Editing a minibinder against chorismate mutase

The surface covered by the binder in this exercise is made of a loop and neighboring stretches of helix on chorismate mutase from Fructilactobacillus. It mixes aromatic rings and prolines with polar and charged side chains. The binder is a helical protein of 65 residues.

Target sequence: MSESLQTARQEMQAIDAQLIPLLVKRLTTAQQIAAIKQHHGWPIFDPTREQAVLRQVQEAVADQAEQSAILEIYQALMNTTKKWEKHTIKEDNHA

Starting binder sequence: SELERLLDRAQRRVARREPPQEVADFMEDVRNALLDYRRRHPSAEAERLLARYYRIAKRWTGRPQ

Predicted complex (target, then binder):
């Protein structure tokens, strides 16, 4: 009983060790995209692209309860990333 | 309705090619109002209004001219 819980927690730790660097890379990539958008005069908010990402999640996740949870996670991720992009561009312009 | 008036305004501002950064906050506000409406009132009407929004948004983000 305690062995199976400890094993599950260790597995979660391993998952997070992979997930965290990917999230950092995603933020770094978002900075590159934001710089490109700034150069072309395009807004950071891109509702068509956000819709496309959410559709990709819907297509990749078959279970409805899991899909609903992942969609909420991705909406929060995109919202946070957008704030990060706007903040980074603002600091660069002042620097 | 209020949402249809917001969509009409979004359509006109995109068609007039107003500066993208001046429109971006408004476009995000409209999207969020529509998502909130759908959350509170799931319906064929909510889906129709969102579909209209994304047609307008595609013109806005797909044409950097």
């Amino acid at each position: 009983m305690s062995e199976s819980l400890q094993t599950a927690r260790q597995e979660m730790q391993a998952i997070d060790a992979q997930l965290i660097p990917l999230l950092v890379k995603r933020l770094t990539t978002a900075q590159q995209i934001a710089a490109i958008k700034q150069h072309h005069g395009w807004p950071i908010f891109d509702p068509t692209r956000e819709q496309a990402v959410l559709r990709q999640v819907q297509e990749a996740v078959a279970d409805q309860a899991e899909q609903s949870a992942i969609l909420e996670i991705y909406q929060a991720l995109m919202n946070t990333t957008k704030k990060w992009e706007k903040h980074t561009i603002k600091e660069d312009n002042h620097a | 309705s209020e949402l249809e008036r917001l969509l009409d305004r979004a359509q006109r501002r995109v068609a007039r090619r107003e500066p993208p950064q001046e429109v971006a906050d408004f476009m995000e506000d409209v999207r969020n109002a529509l998502l909130d409406y759908r959350r509170r009132h799931p319906s064929a009407e909510a889906e129709r209004l969102l579909a209209r929004y994304y047609r307008i948004a595609k013109r806005w983000t797909g044409r950097p001219q």

Every structure and binding outcome here comes from computation, and none from measurement. Each variant is built on the best design so far, called the baseline, and compared with it. Edits always refer to binder residues. The first baseline is the starting design, which the modeling cannot place on the target with confidence.

Is it true that Ala24Met with Tyr54Gln changes predicted binding very little? No, it deteriorates. The edits lengthen a small side chain in the binder's second helix and remove an aromatic ring from the third. Neither design has a reliable placement, so contacts cannot explain the drop. The starting design remains the baseline.

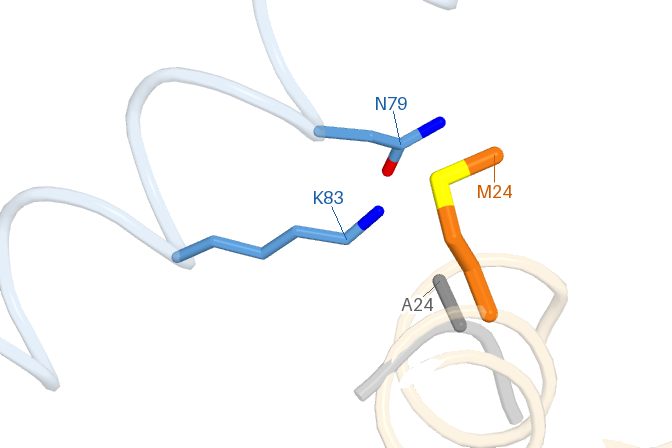
Ala24Met near target Asn79 and Lys83, with the old binder laid onto the new pose, the old side chain gray, the new one orange and target residues blue. Dashes in these pictures mark polar contacts in a single prediction; the discussion ignores those that don't recur across predictions.

Is Tyr53Trp with Trp60Phe a predicted gain, a loss or neutral? A loss. Both third-helix positions stay aromatic, one growing and the other shrinking. The docking is still uncertain, leaving no basis for blaming either edit, and the pair is dropped.

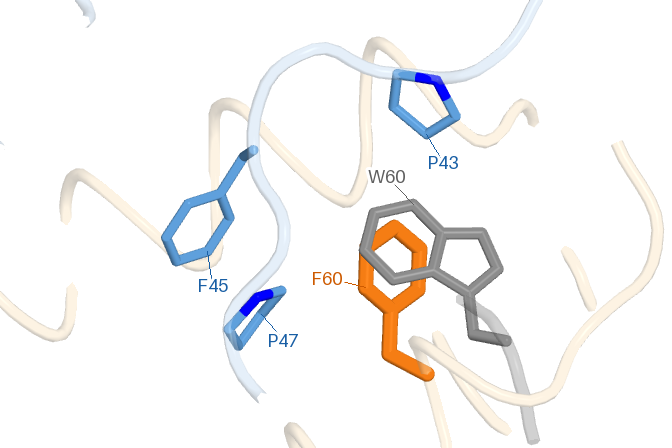
Trp60Phe with target Pro43, Phe45 and Pro47.

Is Ala15Thr good or bad for modeled binding? Neither. A small branched, polar side chain in the first helix leaves the placement as doubtful as before, and the baseline stands.

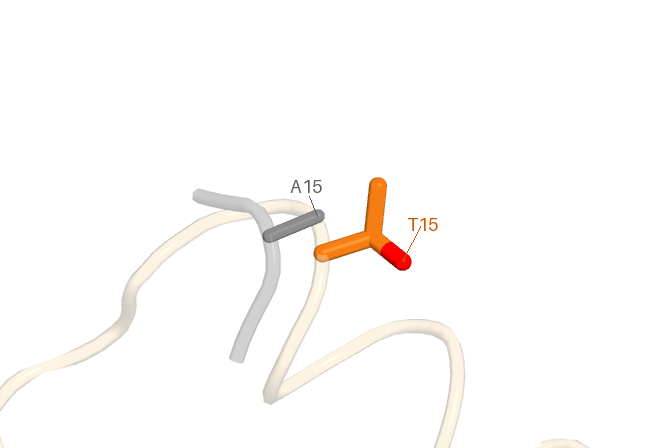
Ala15Thr, with no target residue near enough to draw.

Which way does Pro64Phe shift predicted affinity? Upward, by a large margin. The binder now has a credible pose, with Phe64, in its terminal loop, resting against the target's Trp42 and Pro43. An aromatic ring suits the flat faces of tryptophan and proline, and probably anchors this end of the binder. This variant becomes the baseline.

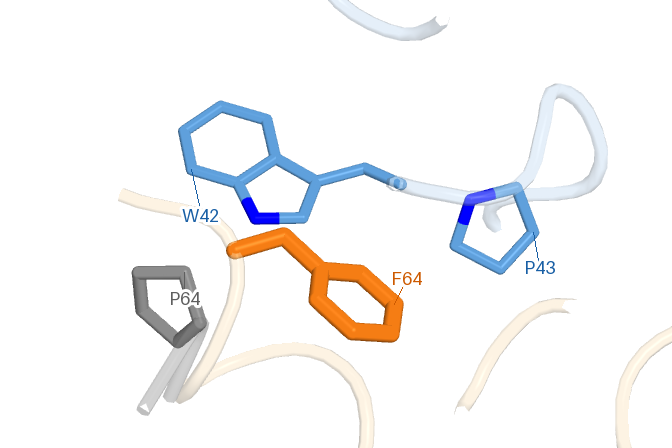
Pro64Phe with target Trp42 and Pro43.

Is it true that Gln21Leu with Phe64Asp leaves predicted binding about where it was? Yes, although the binder adopts a different pose. Gln21, in the second helix, lies against target Gly41, whereas Leu21 meets target Ala52 and Gln56. Asp64 gives up the phenylalanine's contacts and finds no lasting partner. With the binder repositioned, the tie does not show that the ring is dispensable in the earlier pose. The baseline is kept.

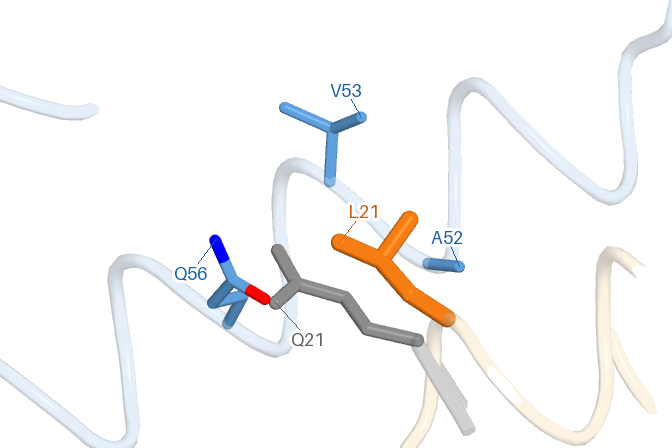
Gln21Leu with target Ala52, Val53 and Gln56, the old binder laid onto the new pose.

Does Glu28Trp count as a gain, a loss or neutral in the prediction? Neutral. Glu28, in the second helix, leans on target Phe45 and forms salt bridges with target Lys82 and Lys86. Trp28 trades that charge pairing for packing against target Asn79, while still touching Phe45. The binder's Arg31 gains a hydrogen bond to Asn79 and escapes the like charge of Lys82, but its Gln21 and Ala24 lose their contacts with the target loop. These changes appear to cancel, and Glu28 stays.

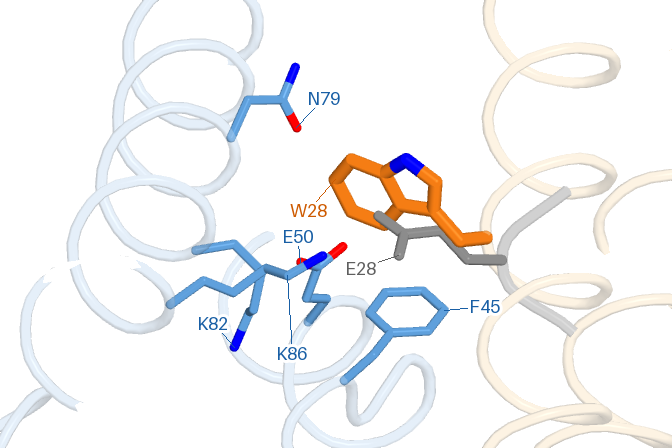
Glu28Trp with target Phe45, Glu50, Asn79, Lys82 and Lys86.

Is Glu28Asp with Arg63Ala expected to be good or bad for binding? Bad, and by a lot. The shorter Asp28 still reaches target Phe45 and Lys82 but loses the salt bridge to Lys86. Arg63, at the end of the third helix, only grazes target Trp42, and alanine loses even that. The reduced reach of the acid is a plausible cause, though this pair does not isolate it. Neither edit is kept.

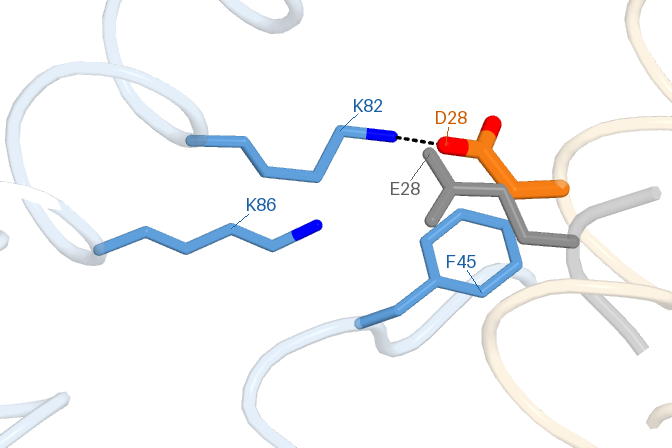
Glu28Asp with target Phe45, Lys82 and Lys86.

In which direction does Arg31Met with Ala57Asn move computed affinity? Sharply downward, and the pose becomes unreliable. In the baseline, Arg31 in the second helix lies on target Phe45 and pairs with target Glu50, while Ala57 in the third sits against target Pro47. Methionine cannot make that polar link, and asparagine may crowd the proline. Either could matter, and both are discarded.

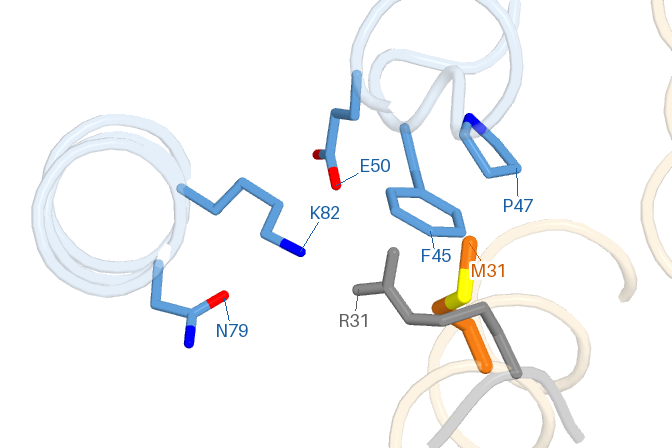
Arg31Met with target Phe45, Pro47, Glu50, Asn79 and Lys82.

Is it true that Thr61Asp makes little difference to modeled binding? No, it weakens. Thr61, in the third helix, fits against target Pro47 and Thr48 and hydrogen-bonds to the latter. Asp61 retains those interactions and adds a hydrogen bond to the Thr48 backbone, but it brings a negative charge close to target Asp46. The binder's Gln21 also leaves target Gly41. Repulsion probably outweighs the added bond, and threonine stays.

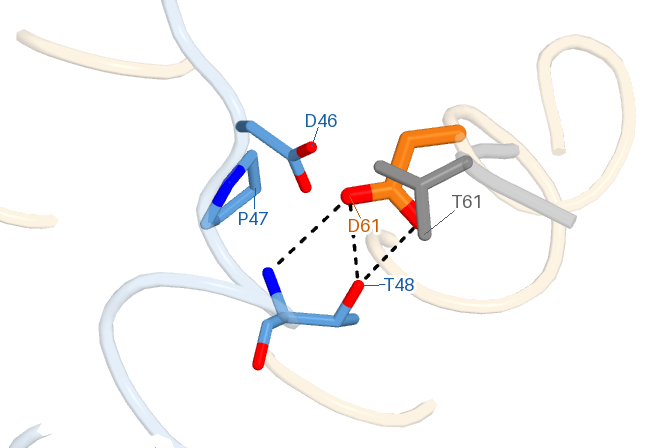
Thr61Asp with target Asp46, Pro47 and Thr48.

Is Gln21Trp with Glu28Leu a gain, a loss or neutral for predicted binding? A loss. Trp21 only brushes target Gly41, despite its size. Leu28 keeps the contact with target Phe45 but cannot pair with Lys82 or Lys86. The binder's Asp25 picks up a salt bridge to Lys86, which apparently does not make up the difference. The baseline holds.

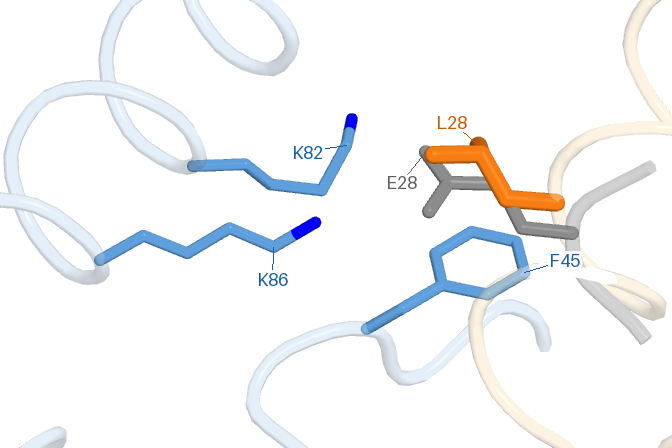
Glu28Leu with target Phe45, Lys82 and Lys86.

Is Arg63Tyr good or bad for computed binding? Neither. The arginine's glancing contact with target Trp42 disappears, and the tyrosine finds no stable partner. This position seems to contribute little, and the edit is not adopted.

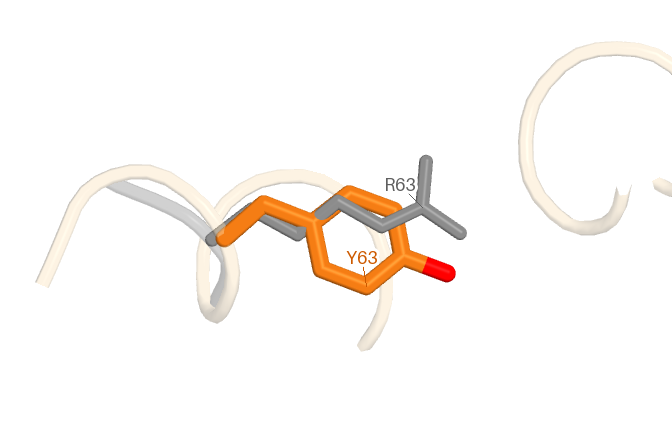
Arg63Tyr, with no target residue within drawing range.

Which way is affinity predicted to go with Pro20Ile and Tyr53Asp? Far downward, with no trustworthy pose left. In the baseline, Pro20 at the start of the second helix meets target Pro43, and Tyr53 in the third covers target Pro47. Replacing a ring with a short acid on a nonpolar surface looks costly, but the isoleucine could share the blame. Both edits are dropped.

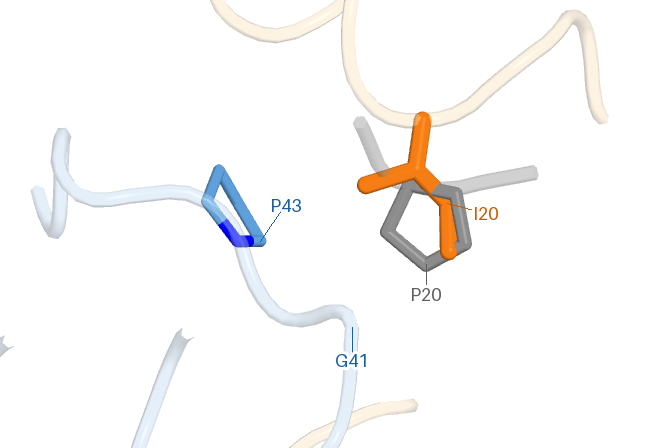
Pro20Ile with target Gly41 and Pro43.

Is it true that Phe64Gln has little effect on predicted binding? No, it worsens. The flexible, polar glutamine does not hold on to target Trp42 and Pro43 as phenylalanine does. This single edit supports the inference that the ring helps secure the binder at this loop. Phe64 stays.

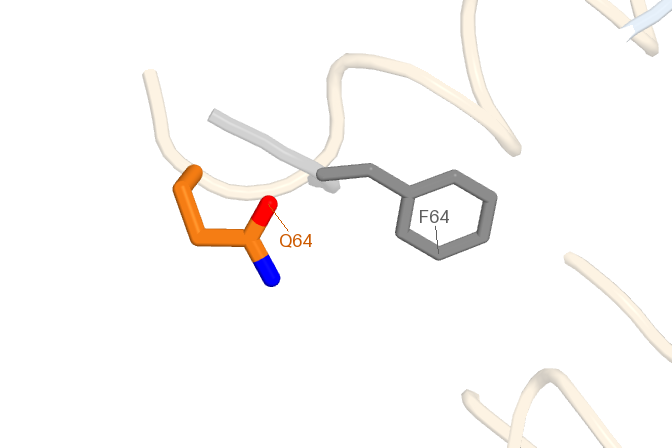
Phe64Gln, with the old binder laid onto the new pose and no target residue close enough to draw.

Does Arg63Met come out as a modeled gain, a loss or neutral? Neutral. Methionine, like tyrosine, makes no persistent contact with the target, and the baseline is unchanged. The tolerance here points toward Glu28Asp as the costly partner of Arg63Ala, although alanine alone remains untested.

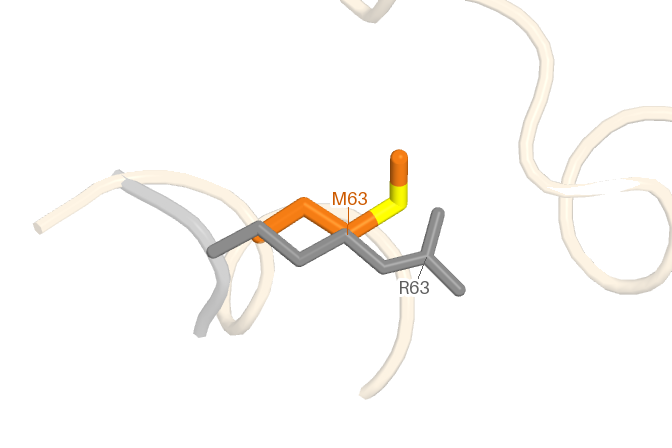
Arg63Met, with no target residue near enough to show.

Is Ala57Gln with Phe64Val good or bad for predicted binding? Very bad, and the binder can no longer be placed reliably. Valine removes the ring that lies on target Trp42 and Pro43, while glutamine adds bulk where alanine meets target Pro47. Enlarging residue 57 again accompanies a lost pose, which suggests a tight fit, but each time another edit is present. The baseline stands.

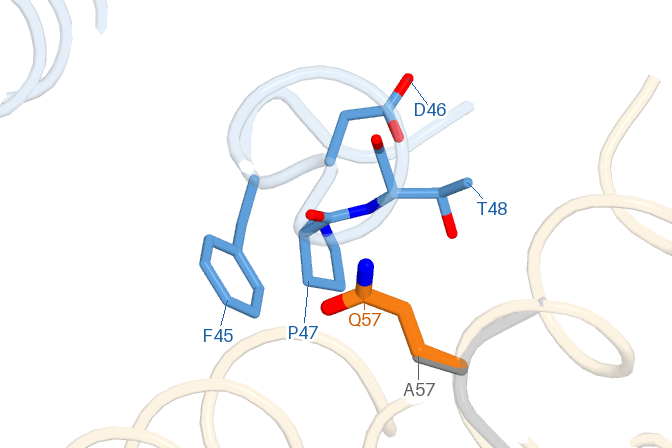
Ala57Gln with target Phe45, Asp46, Pro47 and Thr48, the variant laid onto the earlier design's pose.

In which direction does Pro20Ser push expected affinity? In neither. Serine keeps the contact with target Pro43, although the neighboring binder Gln21 slips off target Gly41. The proline ring itself seems unnecessary, but with no improvement it stays.

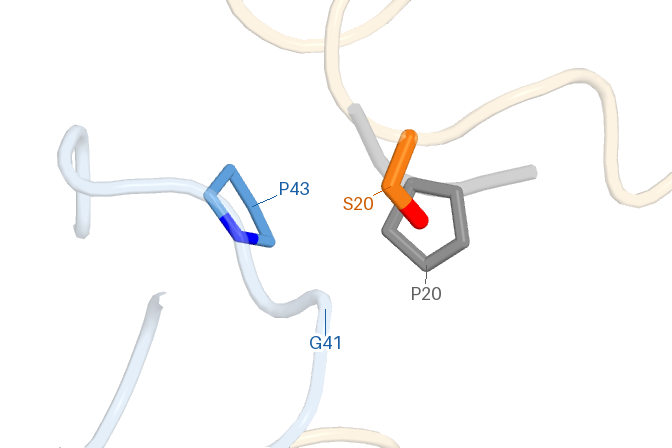
Pro20Ser with target Gly41 and Pro43.

Is it true that Arg31Gln with Leu35Trp changes computed binding very little? No, it improves greatly. Gln31 still lies on target Phe45 and replaces the salt bridge to Glu50 with a hydrogen bond, removing a positive charge from beside target Lys82. Further along the second helix, Leu35 has no lasting contact, whereas Trp35 reaches target Leu54, Gln75 and Met78. The binder's Asn32 gains a hydrogen bond to target Asn79, while its Gln21 leaves Gly41. Both broader packing and reduced repulsion may help, and their shares cannot be separated. The pair enters the baseline.

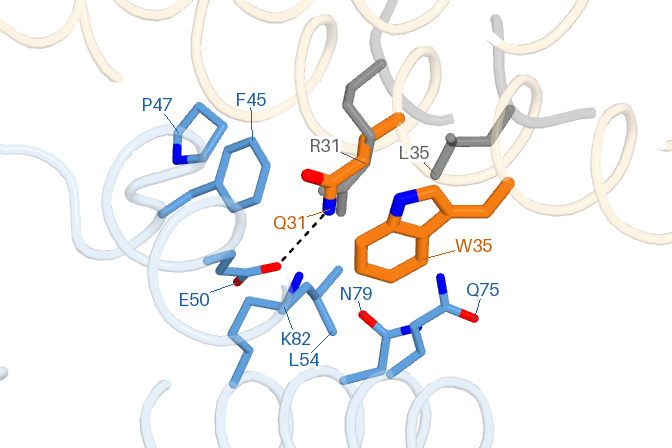
Arg31Gln and Leu35Trp with target Phe45, Pro47, Glu50, Leu54, Gln75, Asn79 and Lys82.

Is Gln21Phe a predicted gain, a loss or neutral? A loss. Gln21 now only skims target Pro43, while Phe21 spreads over Gly41, Trp42 and Pro43, and the backbone of binder Phe64 gains a hydrogen bond to Trp42. The added contacts do not explain the decline. Glutamine is retained.

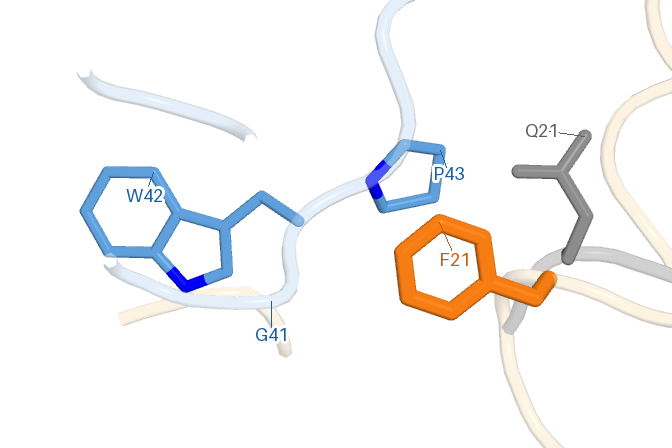
Gln21Phe with target Gly41, Trp42 and Pro43.

Is Arg39Lys with Gly62Ala good or bad for modeled binding? Good. Arg39, in the second helix, hardly reaches target Glu72, but Lys39 settles against it and forms a salt bridge. Residue 62 has no stable target contact before or after, though alanine may steady the third helix. The salt bridge is the visible explanation, but neither edit is tested alone. Both are carried forward.

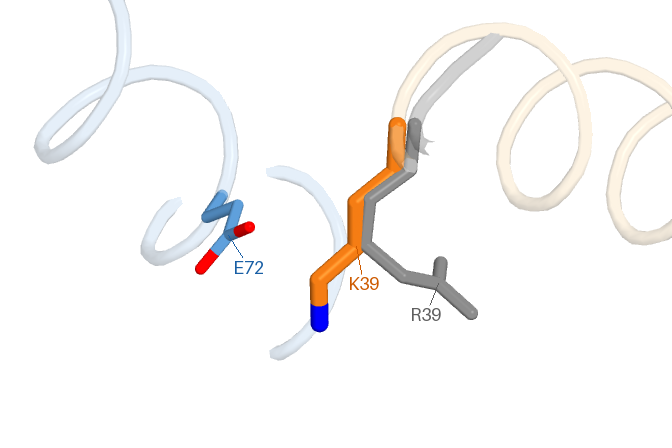
Arg39Lys with target Glu72.

This last variant is the best design overall, combining Pro64Phe, Arg31Gln, Leu35Trp, Arg39Lys and Gly62Ala. It has a confidently modeled interface and is predicted to bind far better than the starting design.

Final binder sequence: SELERLLDRAQRRVARREPPQEVADFMEDVQNALWDYRKRHPSAEAERLLARYYRIAKRWTARFQ

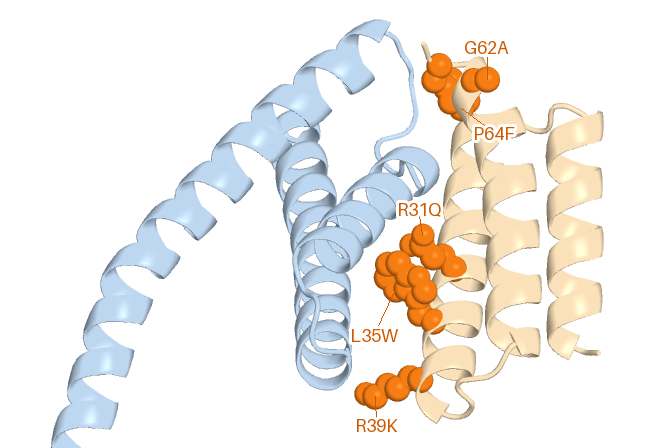
The whole final complex, with the target pale blue, the binder pale orange and side chains that differ from the start as orange spheres.

The predictions favor a binder that covers the target's exposed rings with its second and third helices and terminal loop. The best-supported choice is an aromatic ring at binder position 64, against target Trp42 and Pro43. The binder's Pro20 and Trp60 also meet Pro43, and its Met27, Glu28 and Gln31 lie on target Phe45. Around target Pro47, the favored design has aromatic side chains at 53, 54 and 60, a small alanine at 57, and an uncharged threonine at 61 that hydrogen-bonds to target Thr48.

Along the binder's second helix, the predictions favor a neutral hydrogen-bonding side chain at 31, facing target Glu50, together with a large aromatic at 35, which finishes against target Leu54 and Gln75. Asn32 bonds to target Asn79, and lysine at 39 pairs with target Glu72. At 28, glutamate spans target Lys82 and Lys86, though tryptophan does about as well through different contacts. Binder position 63 is tolerant, and 20 accepts serine.

The predictions argue against an acid at binder position 61, beside target Asp46, against glutamine at 64, and against a bulky ring at 21, even when it adds contacts. Less certainly, since the evidence comes from paired edits, they also discourage shortening the acid at 28, putting an acid at 53 or enlarging the alanine at 57.